# A nanobody against D,D-heptose 1,7-bisphosphate phosphatase

The nanobody covers a patch of D,D-heptose 1,7-bisphosphate phosphatase, from Clostridia, where helices give way to loops. The surface mixes hydrophobic side chains with polar ones and leaves backbone groups open to hydrogen bonding.

Target sequence: MQKAVFLDRDGVINDNKMPVNKPEDFIFFPWTFEAIKMLNNAGYPVFVVTNQGGIEMGHLTHEDLKNIHDQMLADFHRQNIFICDIAYCPHFQSKCECRKPAPGMLFKLAKKHHIDLKASYMVGDREVDMDAGRRAGCKTIKIGKPCKNADYTAKNLLDAAKIIISAS

Starting nanobody: QVKLQESGGGLVQPGGSLRLSCASSVPVSSIVRMGWYRQAPGKQRELVAGILNDGDTSYADSVKGRFTISRDDAKNTVFLQMNSLTTEDTAVYYCNAYHGRKYLYIAYWGQGTQVTVSS

In silico complex, binder last:
Amino acid sequence: MQKAVFLDRDGVINDNKMPVNKPEDFIFFPWTFEAIKMLNNAGYPVFVVTNQGGIEMGHLTHEDLKNIHDQMLADFHRQNIFICDIAYCPHFQSKCECRKPAPGMLFKLAKKHHIDLKASYMVGDREVDMDAGRRAGCKTIKIGKPCKNADYTAKNLLDAAKIIISAS
Amino acid sequence: QVKLQESGGGLVQPGGSLRLSCASSVPVSSIVRMGWYRQAPGKQRELVAGILNDGDTSYADSVKGRFTISRDDAKNTVFLQMNSLTTEDTAVYYCNAYHGRKYLYIAYWGQGTQVTVSS
Repeated sequence: MQKAVFLDRDGVINDNKMPVNKPEDFIFFPWTFEAIKMLNNAGYPVFVVTNQGGIEMGHLTHEDLKNIHDQMLADFHRQNIFICDIAYCPHFQSKCECRKPAPGMLFKLAKKHHIDLKASYMVGDREVDMDAGRRAGCKTIKIGKPCKNADYTAKNLLDAAKIIISAS
Repeated sequence: QVKLQESGGGLVQPGGSLRLSCASSVPVSSIVRMGWYRQAPGKQRELVAGILNDGDTSYADSVKGRFTISRDDAKNTVFLQMNSLTTEDTAVYYCNAYHGRKYLYIAYWGQGTQVTVSS
């Protein structure tokens, strides 16, 4: 089984100051491409795990989200950046097993792709990301302020990538 | 599913050369990037050389000028020519390929081939 890096989307890959409901709303952080390239070059498969409760709330559709992700992946491809898969949760208040802090998206990707979660990292900017990662058995990296379930704290995704490469 | 098979490893004296081969079960022209990684005991795995489907190559600073990655589309094979070897090049060398659809790419790995540089 392979070790991997799981990334939250909003606040990690892209700026989250404005809602992202269309491809035009999706703005990469300046360091995103370099950070993911470092992870690819270190031999880590990279996954995206994202809560998209705006779908349940009616702010966008599943098709809108597909269009956002198709453009994100096309932009990654142009930069020679490789993402293995994306898991998202459309729920907000409905019962589910996928919405972080639940670990369901991590378990689903790990089963599908034969990932060793104990040897893997979850990177996010919110406490719910750390909780999901910890419940899944991942090492956890919090972007921004430290929190209870973060094993590491990073300034941004590039800093997180450097921590992963050094700690491995 | 992509299968990768490395060959060409072995024991070589310092200053010597080896040529590694990686055979692919799918056309190498369909693979977005192939690369060679190495891992020495107690060290992290590192990318040594990569080649994109458009032919662009890249190298780690530690091997620039000594190693050359190339591909032969007719043989579905990627090569790593390693010249001027030193003991620091001793490692298991792994072939890697990114392959997929709709811009989602799975990393595939070979089983590795040992390169030992010793007097």

Residues are numbered sequentially along each chain, not by an antibody scheme. All structures and changes in binding described here are computed predictions, and none is measured.

In the starting design, the binder's framework residues Tyr37, Leu47 and Trp109 cover the target's Asn40 to Gly43, while the binder's Gln44 reaches the target's C terminus. The target's Phe82 is surrounded by the binder's Val32 and Arg33, from CDR1, and Tyr98 and Tyr105, from CDR3. CDR3 also lies against the target helix bearing Leu73 and His77, and along the target loop from Ile83 to Asp85. Each trial is compared with the working design, the best one so far, which at first is the starting nanobody.

## CDR3 and its neighbors around the target's Phe82 loop

Trial 1 makes Leu104Asp in CDR3, and predicted binding is weaker. The leucine rests against the target's Leu73, Ile83, Cys84 and Asp85. With aspartate, the nanobody adopts a different pose, in which the new side chain forms a salt bridge with the target's Lys108. A carboxylate probably sits poorly between a hydrophobic leucine and another acid.

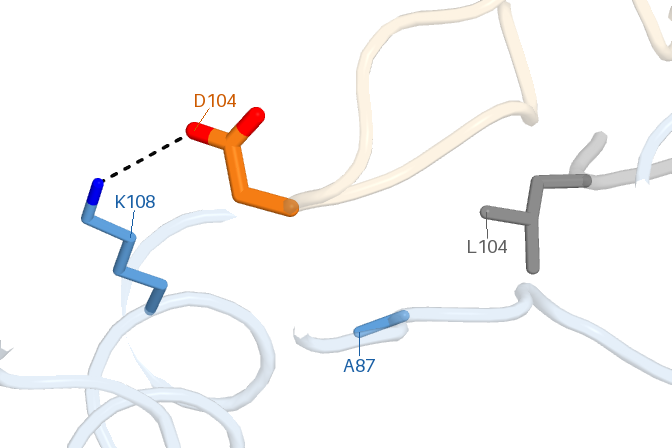
Leu104Asp near the target's Ala87 and Lys108, with the old binder laid onto the new pose, the old side chain in gray, the new one in orange and target residues in blue. Each close-up shows one of several predicted models, with close polar atoms joined by dashes; the text follows the consensus of the predictions, so the two can differ.

With Tyr105Ser, in trial 2, predicted affinity falls sharply. The tyrosine hydrogen-bonds to the target's His77, leans on its Phe82 and pairs backbone to backbone with its Ile83. Serine keeps the backbone bond and some contact with Phe82 but loses the bond to His77, and the binder's Arg33 loses its bond to the target's Asn41. Backbone pairing alone appears insufficient here.

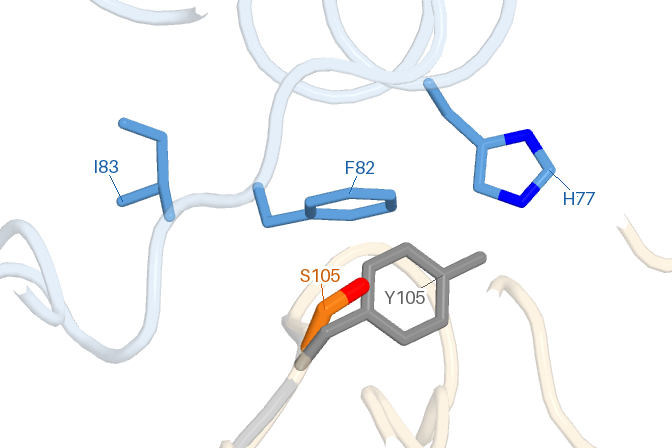
Tyr105Ser with the target's His77, Phe82 and Ile83.

Trial 3 combines Leu52Tyr in CDR2 with Tyr105Ile, and the variant is predicted to bind far more weakly. In the working design, Leu52 touches the target's Asn80 and Tyr105 spans the target's His77 and Phe82. The variant cannot be placed reliably on the target, so its contacts are unknown and the loss cannot be divided between the substitutions.

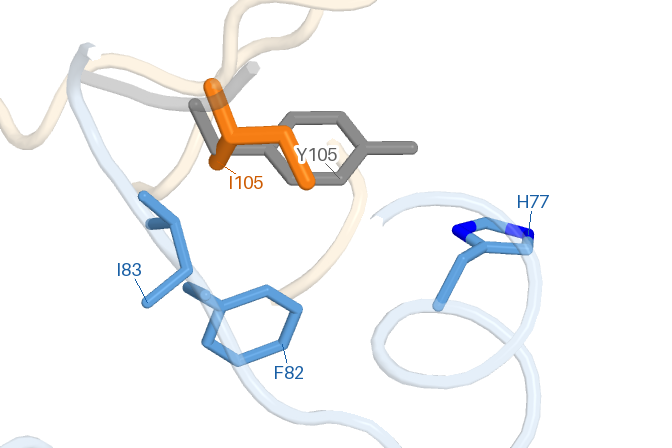
Tyr105Ile, with the variant laid onto the earlier design's pose, beside the target's His77, Phe82 and Ile83.

Leu104Phe, in trial 4, is predicted to be very harmful. Of the leucine's partners on the target, phenylalanine retains only Asp85. The nanobody shifts, and its Arg33 and Tyr37 trade their hydrogen bonds for others along the target's Asn40 to Gly43. Since both side chains are hydrophobic, the likely difficulty is the size and rigidity of the ring.

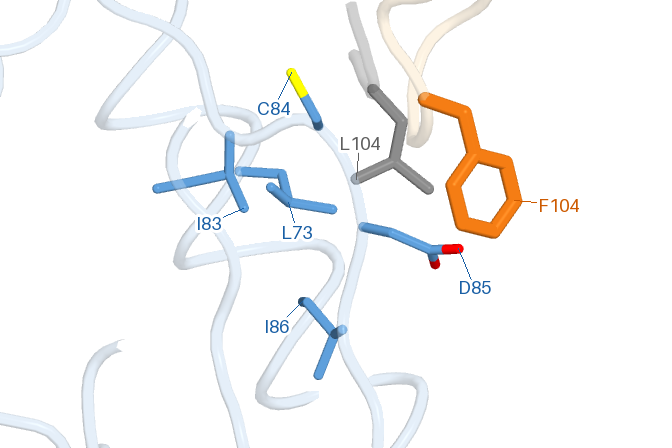
Leu104Phe with the target's Leu73 and Ile83 to Ile86.

Trial 5 pairs Leu52Pro with Tyr98His in CDR3, and predicted affinity falls. Proline only grazes the target's Asn80, while histidine still meets the target's Phe82, as the tyrosine does. Proline may strain CDR2, or the smaller, more polar histidine may cover Phe82 less well, but the trial does not separate these possibilities.

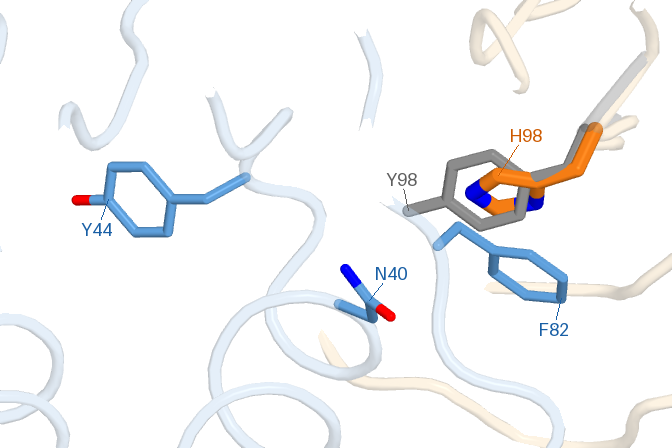
Tyr98His with the target's Asn40, Tyr44 and Phe82.

In trial 6, Leu104Tyr and Tyr105Phe together make predicted binding much weaker. Tyr104 touches only Asp85 on the target. Phe105 stays against the target's Phe82 but has no hydroxyl for His77, and its backbone bond moves from the target's Ile83 to Cys84 as the pose slides. The resemblance to trial 4 suggests that a ring at binder position 104 contributes, though the share of each substitution is unknown.

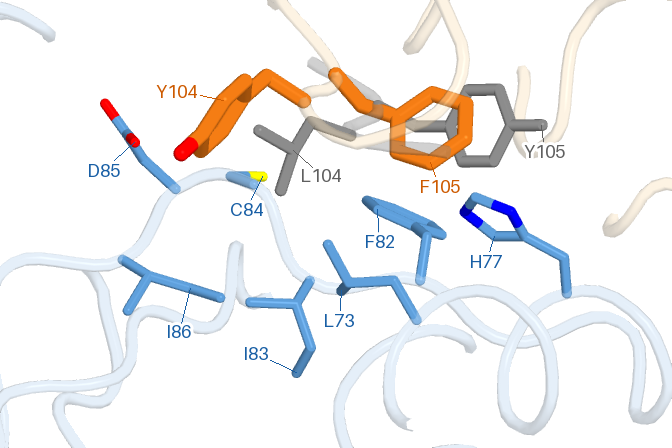
Leu104Tyr and Tyr105Phe with the target's Leu73, His77 and Phe82 to Ile86.

Trial 7 introduces Arg33Thr in CDR1 and Tyr105Leu, a pair predicted to be strongly deleterious. Both original residues flank the target's Phe82, and they hydrogen-bond to its Asn41 and His77, respectively. No dependable model of the new complex emerges, so contacts cannot show what either replacement does. The starting nanobody remains the working design.

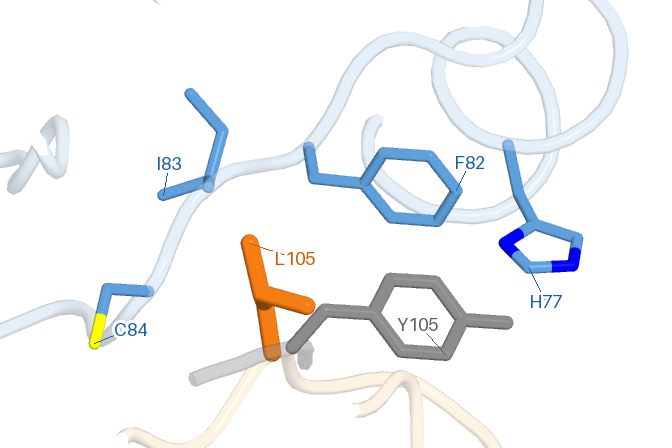
Tyr105Leu with the target's His77, Phe82, Ile83 and Cys84.

## CDR2 at the target's Asn80, and the end of CDR3

Trial 8 makes Leu52Thr, and the nanobody is predicted to bind more tightly. Leucine lies against the target's Asn80, which threonine hardly reaches. Elsewhere, the target's Asn41 gains a backbone hydrogen bond with the binder's Leu47 and loses its bond with the binder's Arg33. A small polar residue may suit this polar spot, but the contacts do not clearly explain the gain. Thr52 is carried forward.

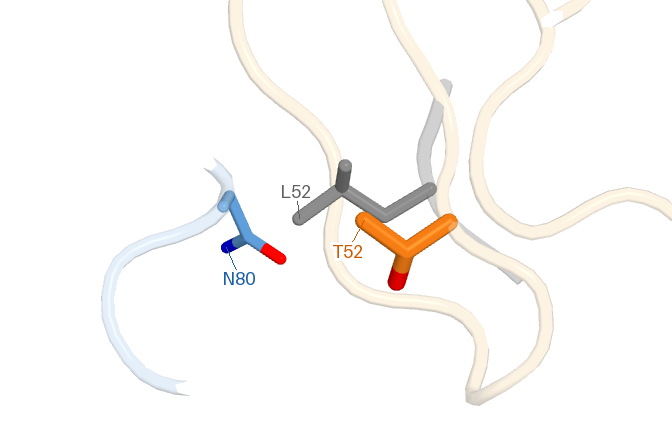
Leu52Thr with the target's Asn80.

With Ala107Leu in CDR3, trial 9, predicted affinity rises. Alanine only brushes the target's Gln2 and Cys84, whereas leucine settles against its Gly43 and Pro45 and makes a backbone hydrogen bond to its Gln2. The target's Asn41 now bonds with the binder's Arg33 and Tyr37 instead of Leu47. The longer side chain probably fills space over the nonpolar glycine and proline surface. Leu107 joins the working design.

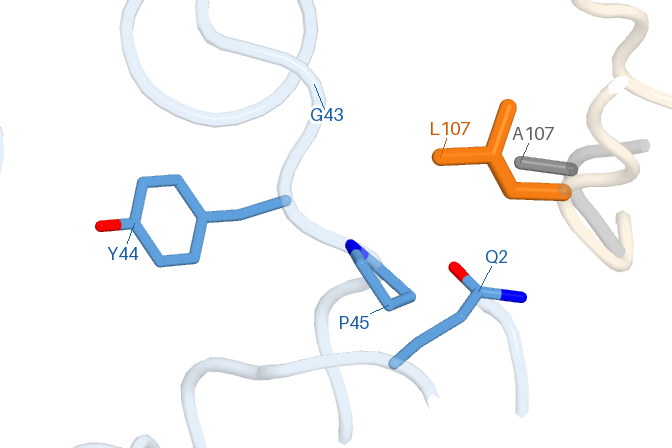
Ala107Leu with the target's Gln2, Gly43, Tyr44 and Pro45.

Trial 10 combines Thr52Leu, a return to the starting residue, with Ile106Pro in CDR3, and predicted binding is stronger. Leu52 regains contact with the target's Asn80, and position 106 exchanges the target's His113 for its Cys84. The binder's Tyr98 gains a hydrogen bond to the backbone of the target's Asn40, while the binder's Leu104 trades the target's Ile83 for Ile86. Proline may hold CDR3 in a favorable shape, but it is not tested alone. Both substitutions are carried forward.

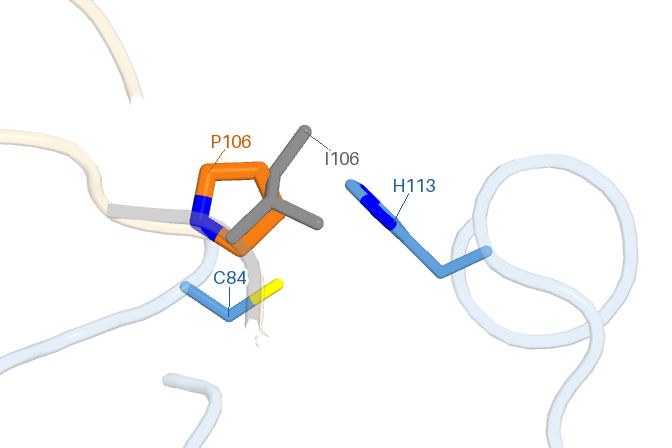
Ile106Pro with the target's Cys84 and His113.

## CDR3 against the target's Leu73 helix

Leu104Trp, in trial 11, makes predicted affinity fall steeply. Tryptophan keeps the target's Leu73, Asp85 and Ile86 but loses Cys84, and the binder's Tyr98 gains a further hydrogen bond to the target's Asn40. These modest changes hardly account for so large a loss, although the outcome agrees with the earlier signs that this site accommodates rings poorly.

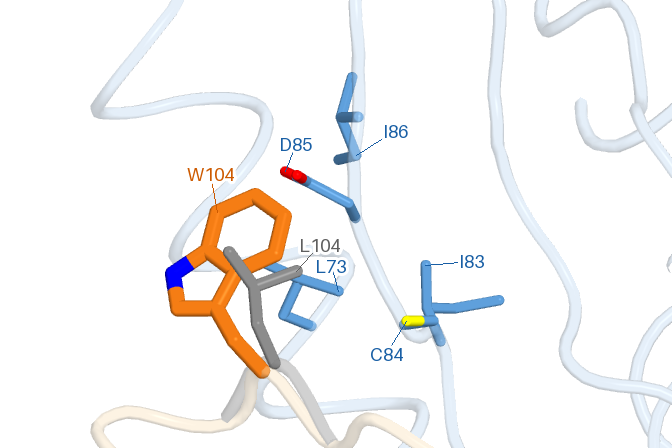
Leu104Trp with the target's Leu73 and Ile83 to Ile86.

Trial 12 makes Leu52Tyr and, in CDR3, Tyr103Phe, which together are predicted to be neutral. Tyr52 keeps the target's Asn80 and also reaches its Phe82. Phe103 covers the target's Leu73, Ala74 and His77 just as tyrosine does, which suggests that the ring makes this contact with little help from the hydroxyl. Neither substitution is kept.

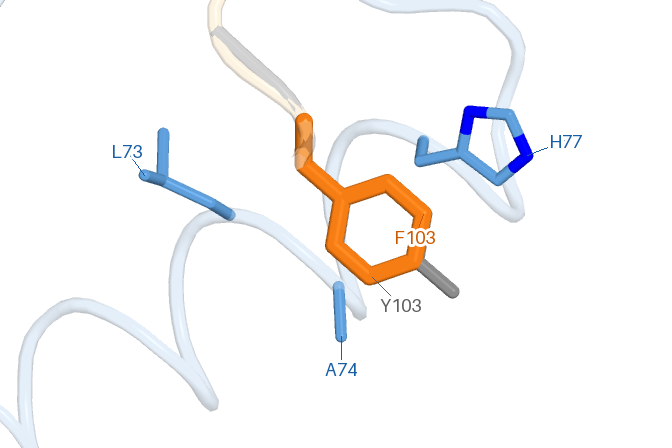
Tyr103Phe with the target's Leu73, Ala74 and His77.

When trial 13 pairs Tyr103Phe with Leu104Gln, predicted binding is about the same. Phe103 again preserves the helix contacts, while Gln104 touches only the target's Leu73, giving up Cys84, Asp85 and Ile86. Those contacts thus seem dispensable in this setting. A flexible, uncharged side chain may avoid the problems of a ring or an acid. The working design is unchanged.

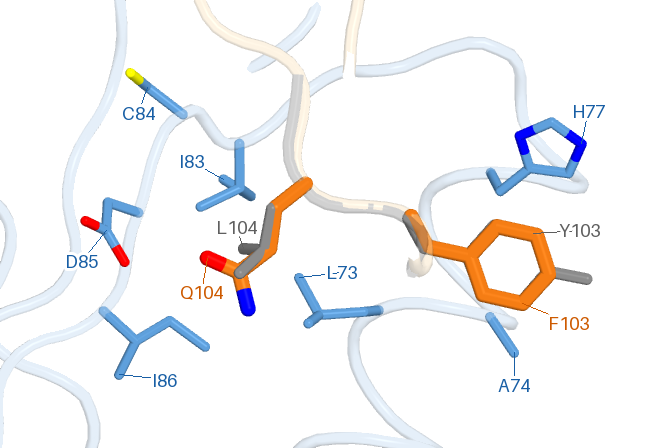
Tyr103Phe and Leu104Gln with the target's Leu73, Ala74, His77 and Ile83 to Ile86.

## The surfaces around the target's Pro45 and Phe82

Trial 14 makes Leu107Thr, and the variant is predicted to bind much more weakly. The backbone hydrogen bond to the target's Gln2 survives, but contact with its Gly43 and Pro45 disappears and the pose shifts. Threonine is probably too short and polar to cover that surface, which points to the side chain as the source of leucine's advantage.

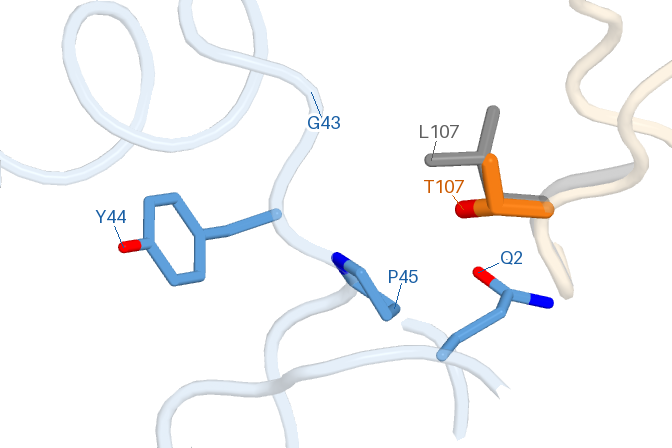
Leu107Thr with the target's Gln2, Gly43, Tyr44 and Pro45.

Tyr105Ile, made alone in trial 15, is predicted to be harmful. Isoleucine keeps contact with the target's Phe82 and the backbone bond to its Ile83, but cannot hydrogen-bond to its His77. The binder's Trp109 also loses its packing against the target's Gln2. From this trial alone, either the missing hydroxyl or the missing ring could be responsible.

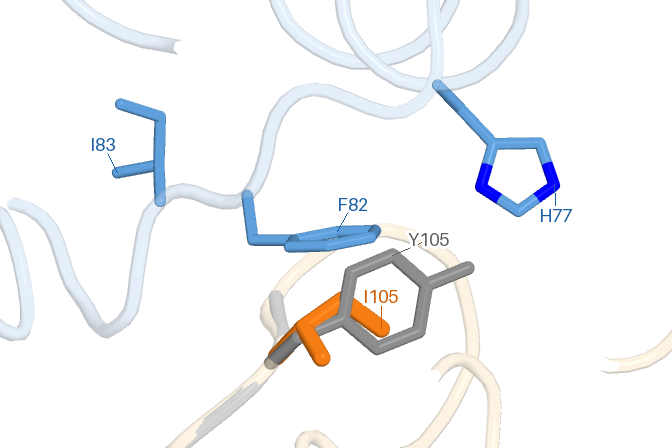
Tyr105Ile with the target's His77, Phe82 and Ile83.

In trial 16, Tyr105Trp leaves predicted affinity essentially unchanged. Like isoleucine, tryptophan keeps the target's Phe82 and Ile83 and loses the bond to His77. That bond therefore seems replaceable, and a broad aromatic face is the likelier reason that tyrosine and tryptophan fare better than serine or isoleucine. The working design retains Tyr105.

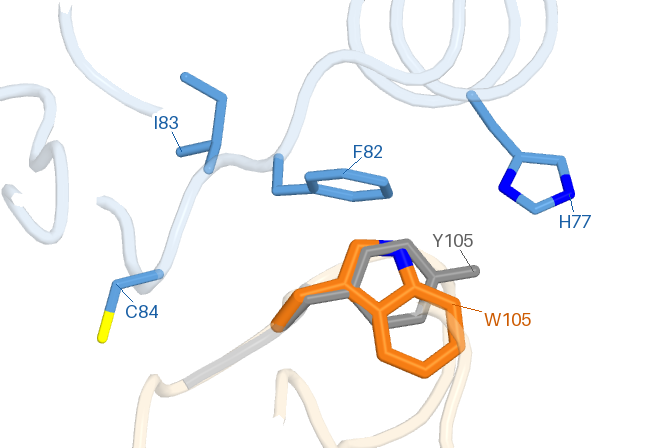
Tyr105Trp with the target's His77, Phe82, Ile83 and Cys84.

Trial 17 places Val32Ser in CDR1, where it is predicted to be harmless but no improvement. Serine touches the target's Phe82 as valine does, so this contact apparently does not depend on a branched hydrophobic side chain. Val32 stays in the working design.

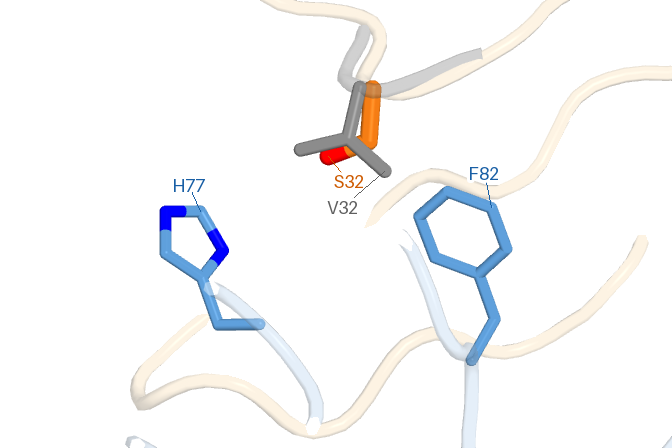
Val32Ser with the target's His77 and Phe82.

With Leu107Phe, in trial 18, predicted binding is weaker. Phenylalanine keeps the target's Gln2, Gly43 and Pro45 and adds its Tyr44. The binder's Tyr105 gains packing against the target's His77, but the binder's Tyr37 loses its bond to the backbone of the target's Asn41. The ring may reach more surface at the price of disturbing the neighboring framework, and Leu107 is retained.

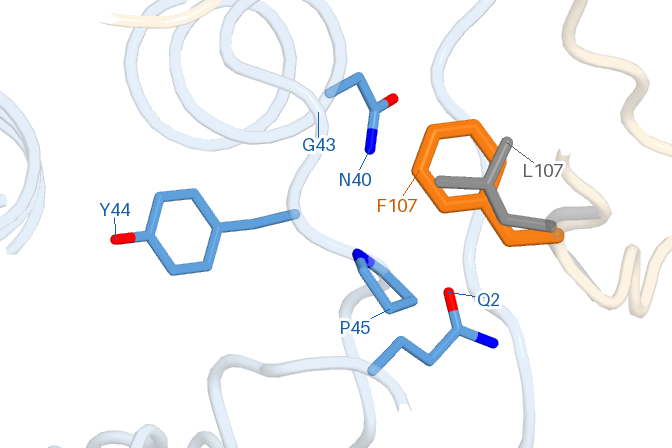
Leu107Phe with the target's Gln2, Asn40, Gly43, Tyr44 and Pro45.

## The whole interface

The best design is the one from trial 10. Because position 52 returns to leucine, it differs from the start only by Ile106Pro and Ala107Leu. It is predicted to bind far more tightly than the starting nanobody, and its interface is modelled with confidence.

Final nanobody: QVKLQESGGGLVQPGGSLRLSCASSVPVSSIVRMGWYRQAPGKQRELVAGILNDGDTSYADSVKGRFTISRDDAKNTVFLQMNSLTTEDTAVYYCNAYHGRKYLYPLYWGQGTQVTVSS

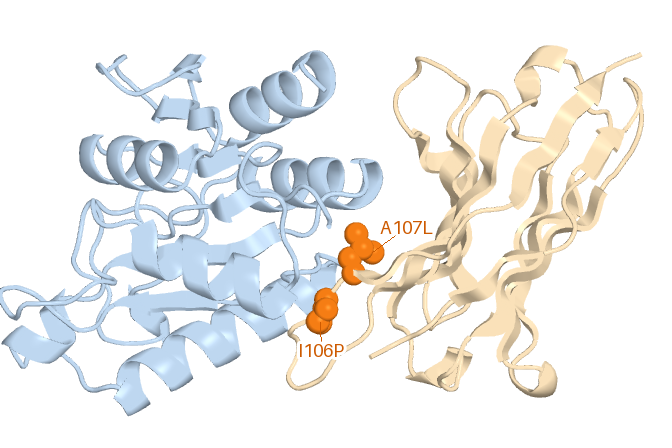
The whole final complex, with the target in pale blue, the binder in pale orange and the side chains that differ from the start as orange spheres.

The predictions favor an interface carried by binder positions 103 to 107, supported by the binder's Arg33, Tyr37 and Tyr98 at the target's Asn40 and Asn41. Position 105 does best with a large aromatic, tyrosine or tryptophan, against the target's Phe82, with its backbone paired to the target's Ile83. Position 107 favors a medium aliphatic side chain, leucine, over the target's Gly43 and Pro45. Leucine also suits position 104, where glutamine is tolerated alongside Phe103. Tyrosine or phenylalanine serves at 103, and proline at 106 belongs to the best combination, though its own contribution is not isolated. Binder positions 32 and 52 appear more permissive.

The predictions disfavor an aromatic ring or aspartate at 104, a small or aliphatic residue at 105, and either a short side chain or a bulky ring at 107.